# Editing an antibody Fv against an ArsR/SmtB transcription factor

The target is a bacterial ArsR/SmtB family transcription factor: MSHAPALTDREMTAIGKALADPRRFRMLREIAVAGTLCCQEMRATHPVSAATISHHMKELEAAGLVEIVRQGKFALLRFRQDTMQRYLGQLTGAFGAPLESCDD

The starting Fv, numbered sequentially along its heavy and light chains: VH: DVQLQESGPSLVKPSQTLSLTCSVTGDSITRGWWSWIRKFPGNRLEYMGFVSAYGGTAYNPSLKSRISITRDTSKNQYYLDLNSVTTEDTATYYCANHNMDYWGQGTLVTVSA VL: DIVLTQSPATLSVTPGNSVSLSCRASQSIDKLLHWYQQKSHESPRLLIKYASTLESGIPSRFSGSGSGTDFTLSINSVETEDFGMYFCQQRRDQPKTFGGGTKLEIK

Backbone model:
Amino acid sequence: MSHAPALTDREMTAIGKALADPRRFRMLREIAVAGTLCCQEMRATHPVSAATISHHMKELEAAGLVEIVRQGKFALLRFRQDTMQRYLGQLTGAFGAPLESCDD
Amino acid sequence: DVQLQESGPSLVKPSQTLSLTCSVTGDSITRGWWSWIRKFPGNRLEYMGFVSAYGGTAYNPSLKSRISITRDTSKNQYYLDLNSVTTEDTATYYCANHNMDYWGQGTLVTVSA
Amino acid sequence: DIVLTQSPATLSVTPGNSVSLSCRASQSIDKLLHWYQQKSHESPRLLIKYASTLESGIPSRFSGSGSGTDFTLSINSVETEDFGMYFCQQRRDQPKTFGGGTKLEIK
């Protein structure tokens, strides 16, 4: 049935924690919408320290939501759509189907 | 099926502000990163800058404080303002998404007295 | 700024033959290079992402290769619709600079 194993409770919790910070959520959405970002683009769009950005990127990487491809001093940030789709699928299975469009 | 279309004046006098609009259809601008690019006579392309999904911006340093990219999410439009133009700003201006797989048709802006 | 040098400036080819276009970066950009085609009176069209990934809808006769500073766009069996300008763009550093272009024209 599924082509990938279900996320464990531990993995589900890690993703939930990673998504809970509003700033980190915005950073993740920026990466997801872009597909791939270089670290300079992330820094240019978020008015926080480089250390704060690095912290949030590590949290997203640890949750499996972002891949960080390092090349010397430069890093690419890639959205892990596969992880997000597995997470959303397990939430849907646990809590039922989403409401239809009538709830604008 | 994202579509972009530039609009604005085709002629601007030196020292004025060049103001262009990019109208986006097929998706919300809050779900993308959006760029301005220009092509000079002689086929030289210049990346001008972007606005992100949450409204953050970054600009080409060669344009310094002359450039501003803004957006109106209720109109699904984003804008280019380029101040204090000279004849060297004569170019075809394009809007595009971040990955540059969707481009507007381009609009020629001539800066002339 | 990272400078991209494209060569040759103009390349004349008979349809059916294959060509290679060069883009050289002034410093390493890893694989962070895109290729675009622009025909007369049209907007640029993305061909190749990240040095070698073919954009959806682009014919398979187009391919890209390279990493670091030296990059190549190859067109196997050029068709009449392929004539026009070709630009490389680096995406490692702001500003995302373009090369000067190569004009592909009929021989």

All structures and effects of edits described here are computed predictions, not measurements.

## Heavy CDR2 and the light-chain loops

The first mutant changes S to K at heavy position 52 and D to S at light position 93. Heavy S52 hydrogen bonds to target E30 and rests against target T45, while light D93 grazes target Q40 and F74. Given these edits, the mutant is expected to fall far short of the starting design in binding. No reliable bound arrangement emerges. A long lysine may not fit where serine sat, though neither edit is tested alone. The starting sequence remains the working design.

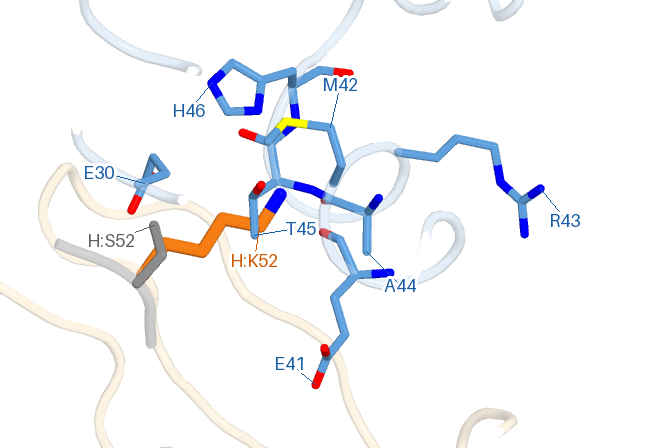
S to K at heavy position 52, laid onto the earlier pose near target E30 and T45, with the old side chain gray, the new one orange and target residues blue. Only one of the repeated predictions is pictured each time, with dashes for its possible hydrogen bonds; the text counts only contacts that most of the models share.

Next come D to L at light position 30 and R to I at light position 91. Light D30 lies against target Q71 and hydrogen bonds to it, and light R91 has no steady contact. From what the model says, the pair likely has little effect on binding. Light L30 touches target Q71 and F74, while light I91 finds no partner. Nonpolar contact may offset the lost hydrogen bond. Neither edit is kept.

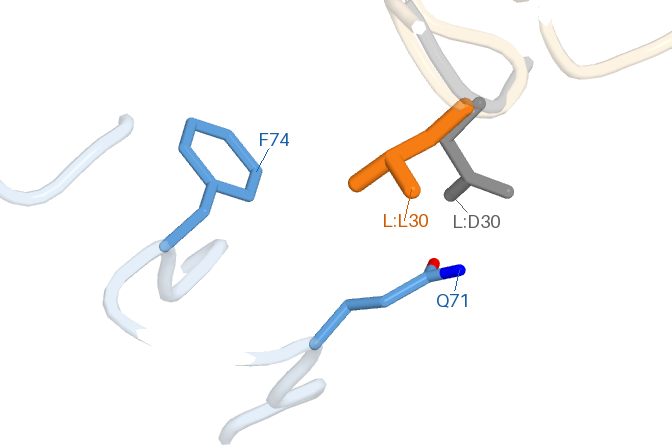
D to L at light position 30, with target Q71 and F74.

Q to S at light position 94 shortens a residue whose backbone hydrogen bonds to target Q40. It seems that this edit is inconsequential for predicted binding. Serine makes the same bond, presumably because it needs only the backbone. The glutamine stays.

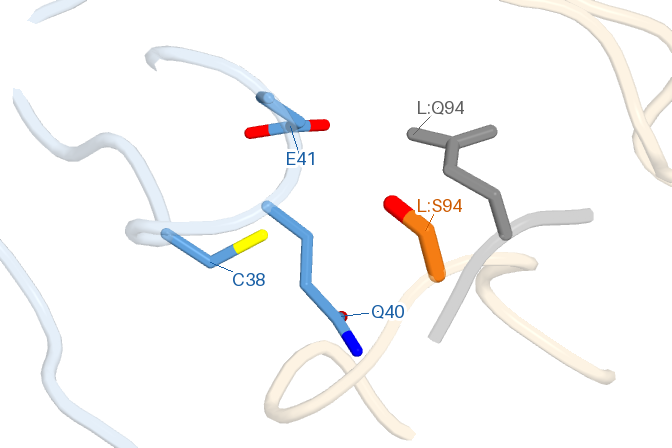
Q to S at light position 94, with target C38, Q40 and E41.

D to E at light position 30 lengthens the acid that hydrogen bonds to target Q71. The predicted binding outcome, compared with the working design, is a wash. Glutamate touches target Q71 without the bond, again suggesting that the bond is dispensable. The edit is set aside.

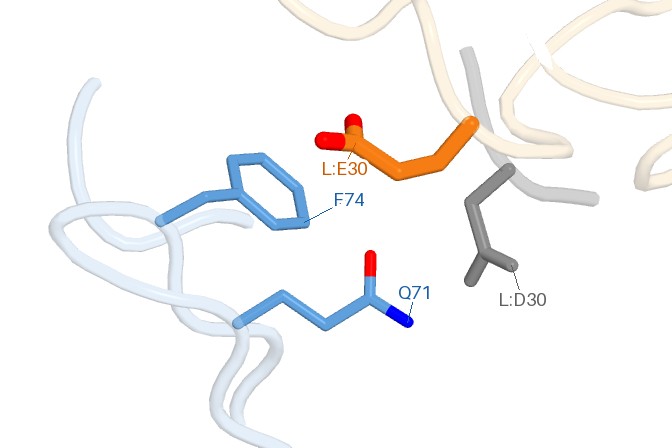
D to E at light position 30, with target Q71 and F74.

A to S at heavy position 53 adds a hydroxyl to a residue whose backbone hydrogen bonds to target E30. The modelled consequence is preserved binding. Serine loses that bond and settles against target V33, perhaps an even trade. The working design keeps alanine.

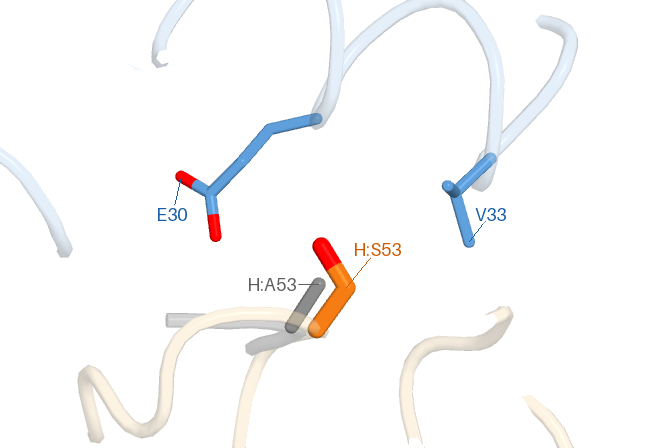
A to S at heavy position 53, with target E30 and V33.

## Light CDR3 around target F74 and E41

R to I at light position 92 replaces an arginine lying against target F74, in a strand. Given this edit, the mutant is expected to surpass the working design in binding. Isoleucine keeps that contact, and across the interface heavy A53 meets target V33 while heavy S52 leaves target T45. A compact hydrophobic side chain probably suits the phenyl ring better than a flexible, charged one. This mutant becomes the working design.

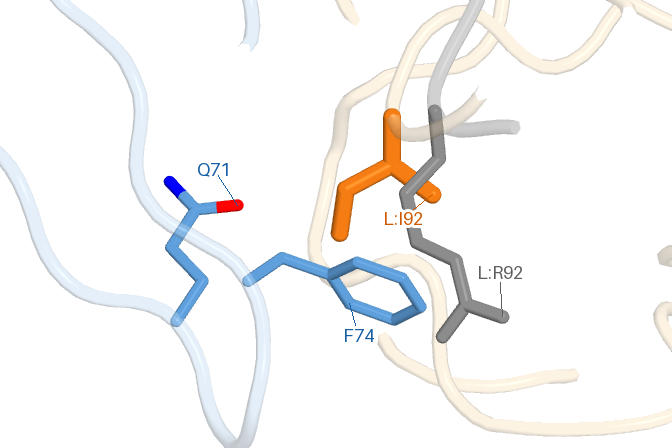
R to I at light position 92, with target Q71 and F74.

D to A at light position 93 removes an acid that now also rests on target F74. From what the model says, this likely leaves binding unchanged. Alanine holds the same contact, so the carboxylate appears unnecessary. The edit is not carried forward.

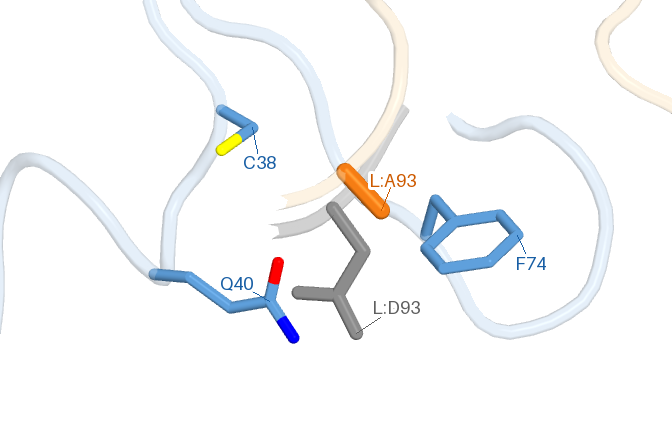
D to A at light position 93, with target C38, Q40 and F74.

Q to S at light position 94 returns in a new setting, where the glutamine touches target E41 and hydrogen bonds to it. Placed in the working design, the edit seems immaterial to predicted binding. Serine only brushes target C38, Q40 and E41, which suggests that the glutamine's contacts add little. The working design is unchanged.

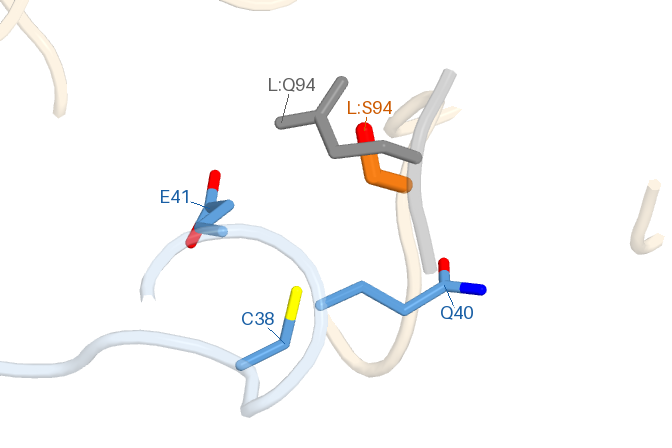
Q to S at light position 94, with target C38, Q40 and E41.

The next mutant pairs N to F at heavy position 99 with K to R at light position 96. Heavy N99 grazes target A34, and light K96 forms a salt bridge with target E41. The computed binding outcome is a loss. Arginine keeps the bridge, while phenylalanine makes no lasting target contact. Either the bulky ring or the altered bridge geometry could be responsible. Both edits are dropped.

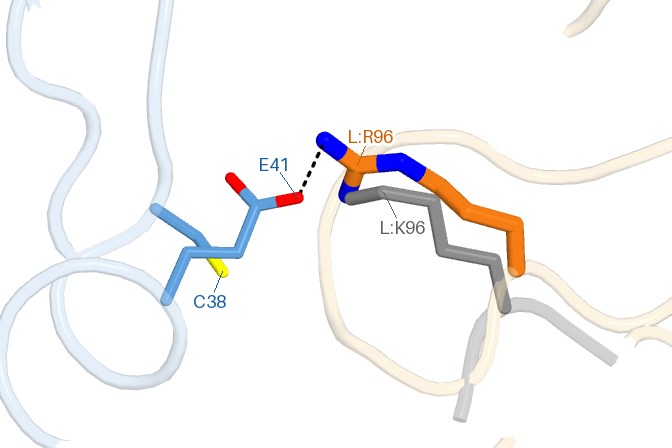
K to R at light position 96, with target C38 and E41.

I to Y at light position 92 puts an aromatic ring in place of the isoleucine against target F74. The predicted consequence is weakened binding. Tyrosine loses that contact and only skims target Q40, and heavy Y54 loses a backbone hydrogen bond to target E30. The rigid ring may not fit a space that accepts isoleucine or a pliable arginine. Isoleucine stays.

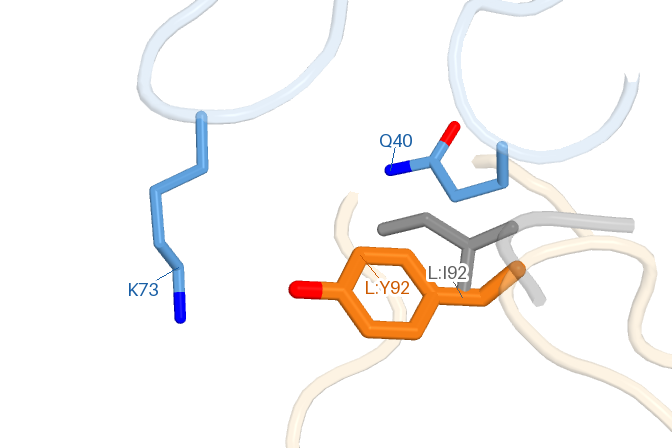
I to Y at light position 92, with the old binder laid onto the new pose near target Q40 and K73.

## The heavy-chain loops on the target's helices, and light CDR1

G to D at heavy position 32 comes with S to L at heavy position 52. Heavy G32 just reaches target V33, and heavy S52 hydrogen bonds to target E30. Given these edits, the mutant is expected to bind far less well than the working design. Its placement is too uncertain to read contacts from. Both mutants that enlarge heavy S52 fare very badly, hinting at a tight space, but each carries a second edit. Here, aspartate could also strain the loop or put a charge beside nonpolar target V33. Neither edit is kept.

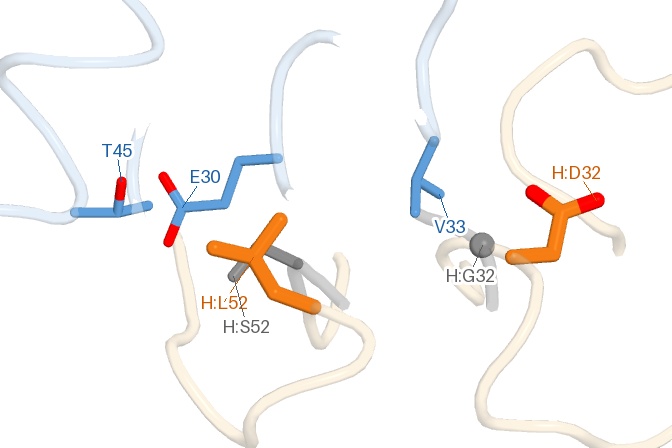
S to L at heavy position 52 and G to D at heavy position 32, with target E30, V33 and T45.

A to L at heavy position 53 enlarges a residue that touches target V33 and bonds through its backbone to target E30. From what the model says, this likely enhances binding. Leucine spreads across target R29, E30 and V33, although heavy positions 33, 52 and 53 each lose a hydrogen bond to target E30. Covering more of the helix than alanine or serine can, including the nonpolar stems of charged residues, probably outweighs those losses. The edit joins the working design.

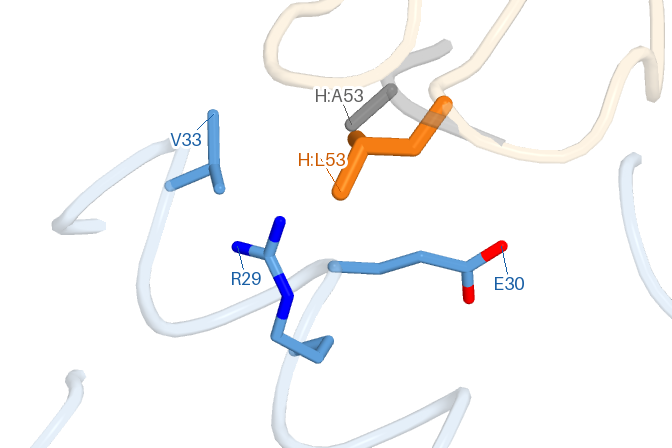
A to L at heavy position 53, with target R29, E30 and V33.

N to L at heavy position 99 is combined with D to T at light position 30. The asparagine grazes target A34, and the aspartate touches and hydrogen bonds to target Q71. It seems that this pair is unfavorable to predicted binding. Leucine has no steady partner, and threonine touches target Q71 without bonding. Heavy H98 also loses a hydrogen bond to target E41, and light I92 loses contact with target Q71. Other replacements of light D30 are tolerated, so suspicion falls on heavy position 99, though no mutant isolates it. Both edits are discarded.

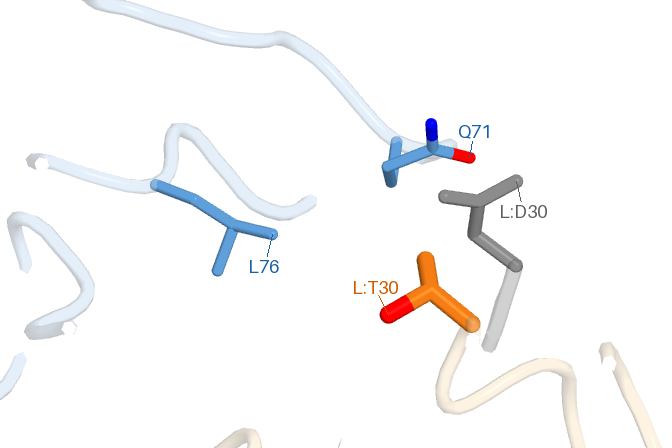
D to T at light position 30, with target Q71 and L76.

Another mutant changes W to L at heavy position 33 and H to F at heavy position 98. The tryptophan touches target E30, V33, L37, E41 and T45 and hydrogen bonds to the backbone of target E30. The histidine hydrogen bonds to target E41. The predicted binding outcome, relative to the working design, is a gain. Heavy L33 touches only target V33, while heavy F98 lies across target A34, L37 and E41. Heavy S52 regains its contacts with target E30 and T45, and light Q94 loses its bond to target E41. The smaller leucine may make room for phenylalanine on this largely nonpolar patch, but the credit belongs to the pair. Both are carried forward.

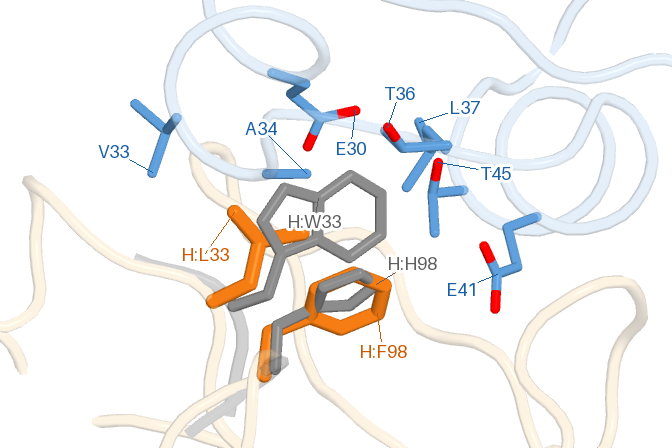
W to L at heavy position 33 and H to F at heavy position 98, with target E30, V33, A34, L37 and E41.

L to W at heavy position 53 comes with F to L at heavy position 98. Heavy L53 covers target R29, E30 and V33, and heavy F98 covers target A34, L37 and E41. The expected consequence is weaker binding. Tryptophan reaches no new residues, heavy L98 keeps only target A34, and heavy S52 slips off target T45. Reduced coverage at heavy position 98 is a plausible cause, though crowding by tryptophan may contribute. Neither edit is adopted.

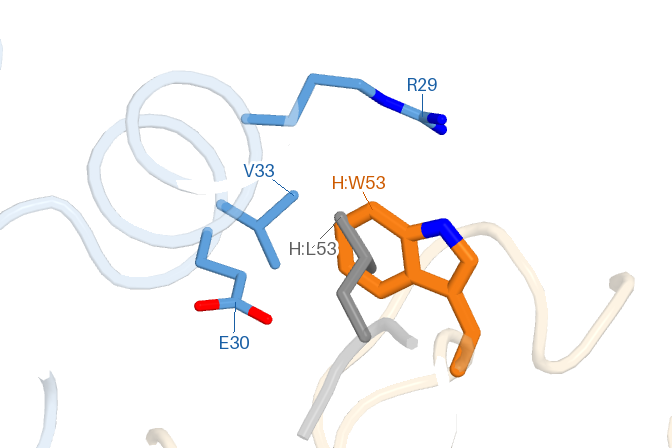
L to W at heavy position 53, with target R29, E30 and V33.

## The whole interface

The best design carries heavy L33, L53 and F98 and light I92. Its interface is modelled with confidence, and it is predicted to bind far better than the start.

Its sequence is: VH: DVQLQESGPSLVKPSQTLSLTCSVTGDSITRGLWSWIRKFPGNRLEYMGFVSLYGGTAYNPSLKSRISITRDTSKNQYYLDLNSVTTEDTATYYCANFNMDYWGQGTLVTVSA VL: DIVLTQSPATLSVTPGNSVSLSCRASQSIDKLLHWYQQKSHESPRLLIKYASTLESGIPSRFSGSGSGTDFTLSINSVETEDFGMYFCQQRIDQPKTFGGGTKLEIK

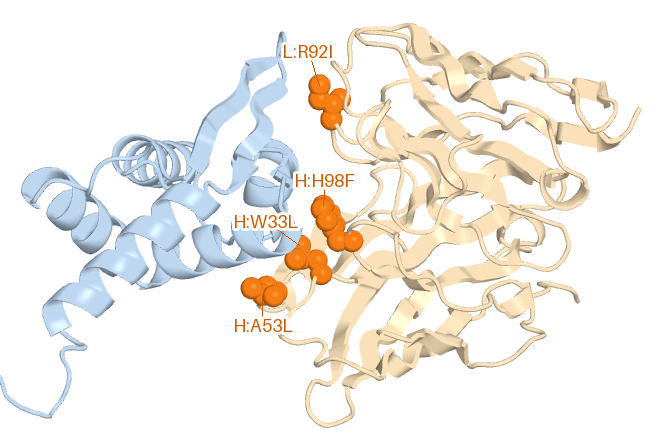
The final complex, with the target pale blue, the binder pale orange and side chains that differ from the start as orange spheres.

The predictions favor hydrophobic side chains sized to their patches: leucine at heavy 53 over target R29, E30 and V33, phenylalanine at heavy 98 over target A34 and L37 together with leucine at heavy 33, and isoleucine at light 92 against target F74. Heavy F50 and Y54, never edited, add aromatic contacts with the helices.

They also favor retaining the small, polar heavy S52 beside target E30, heavy N99, which finally hydrogen bonds to the backbone of target A34, and light K96 opposite target E41, although that evidence comes from paired edits. Light positions 30, 93 and 94 appear more forgiving. The changes to avoid are tyrosine at light 92 and, less certainly, large residues at heavy 52, aspartate at heavy 32, hydrophobic residues at heavy 99, and tryptophan at heavy 53 combined with leucine at heavy 98.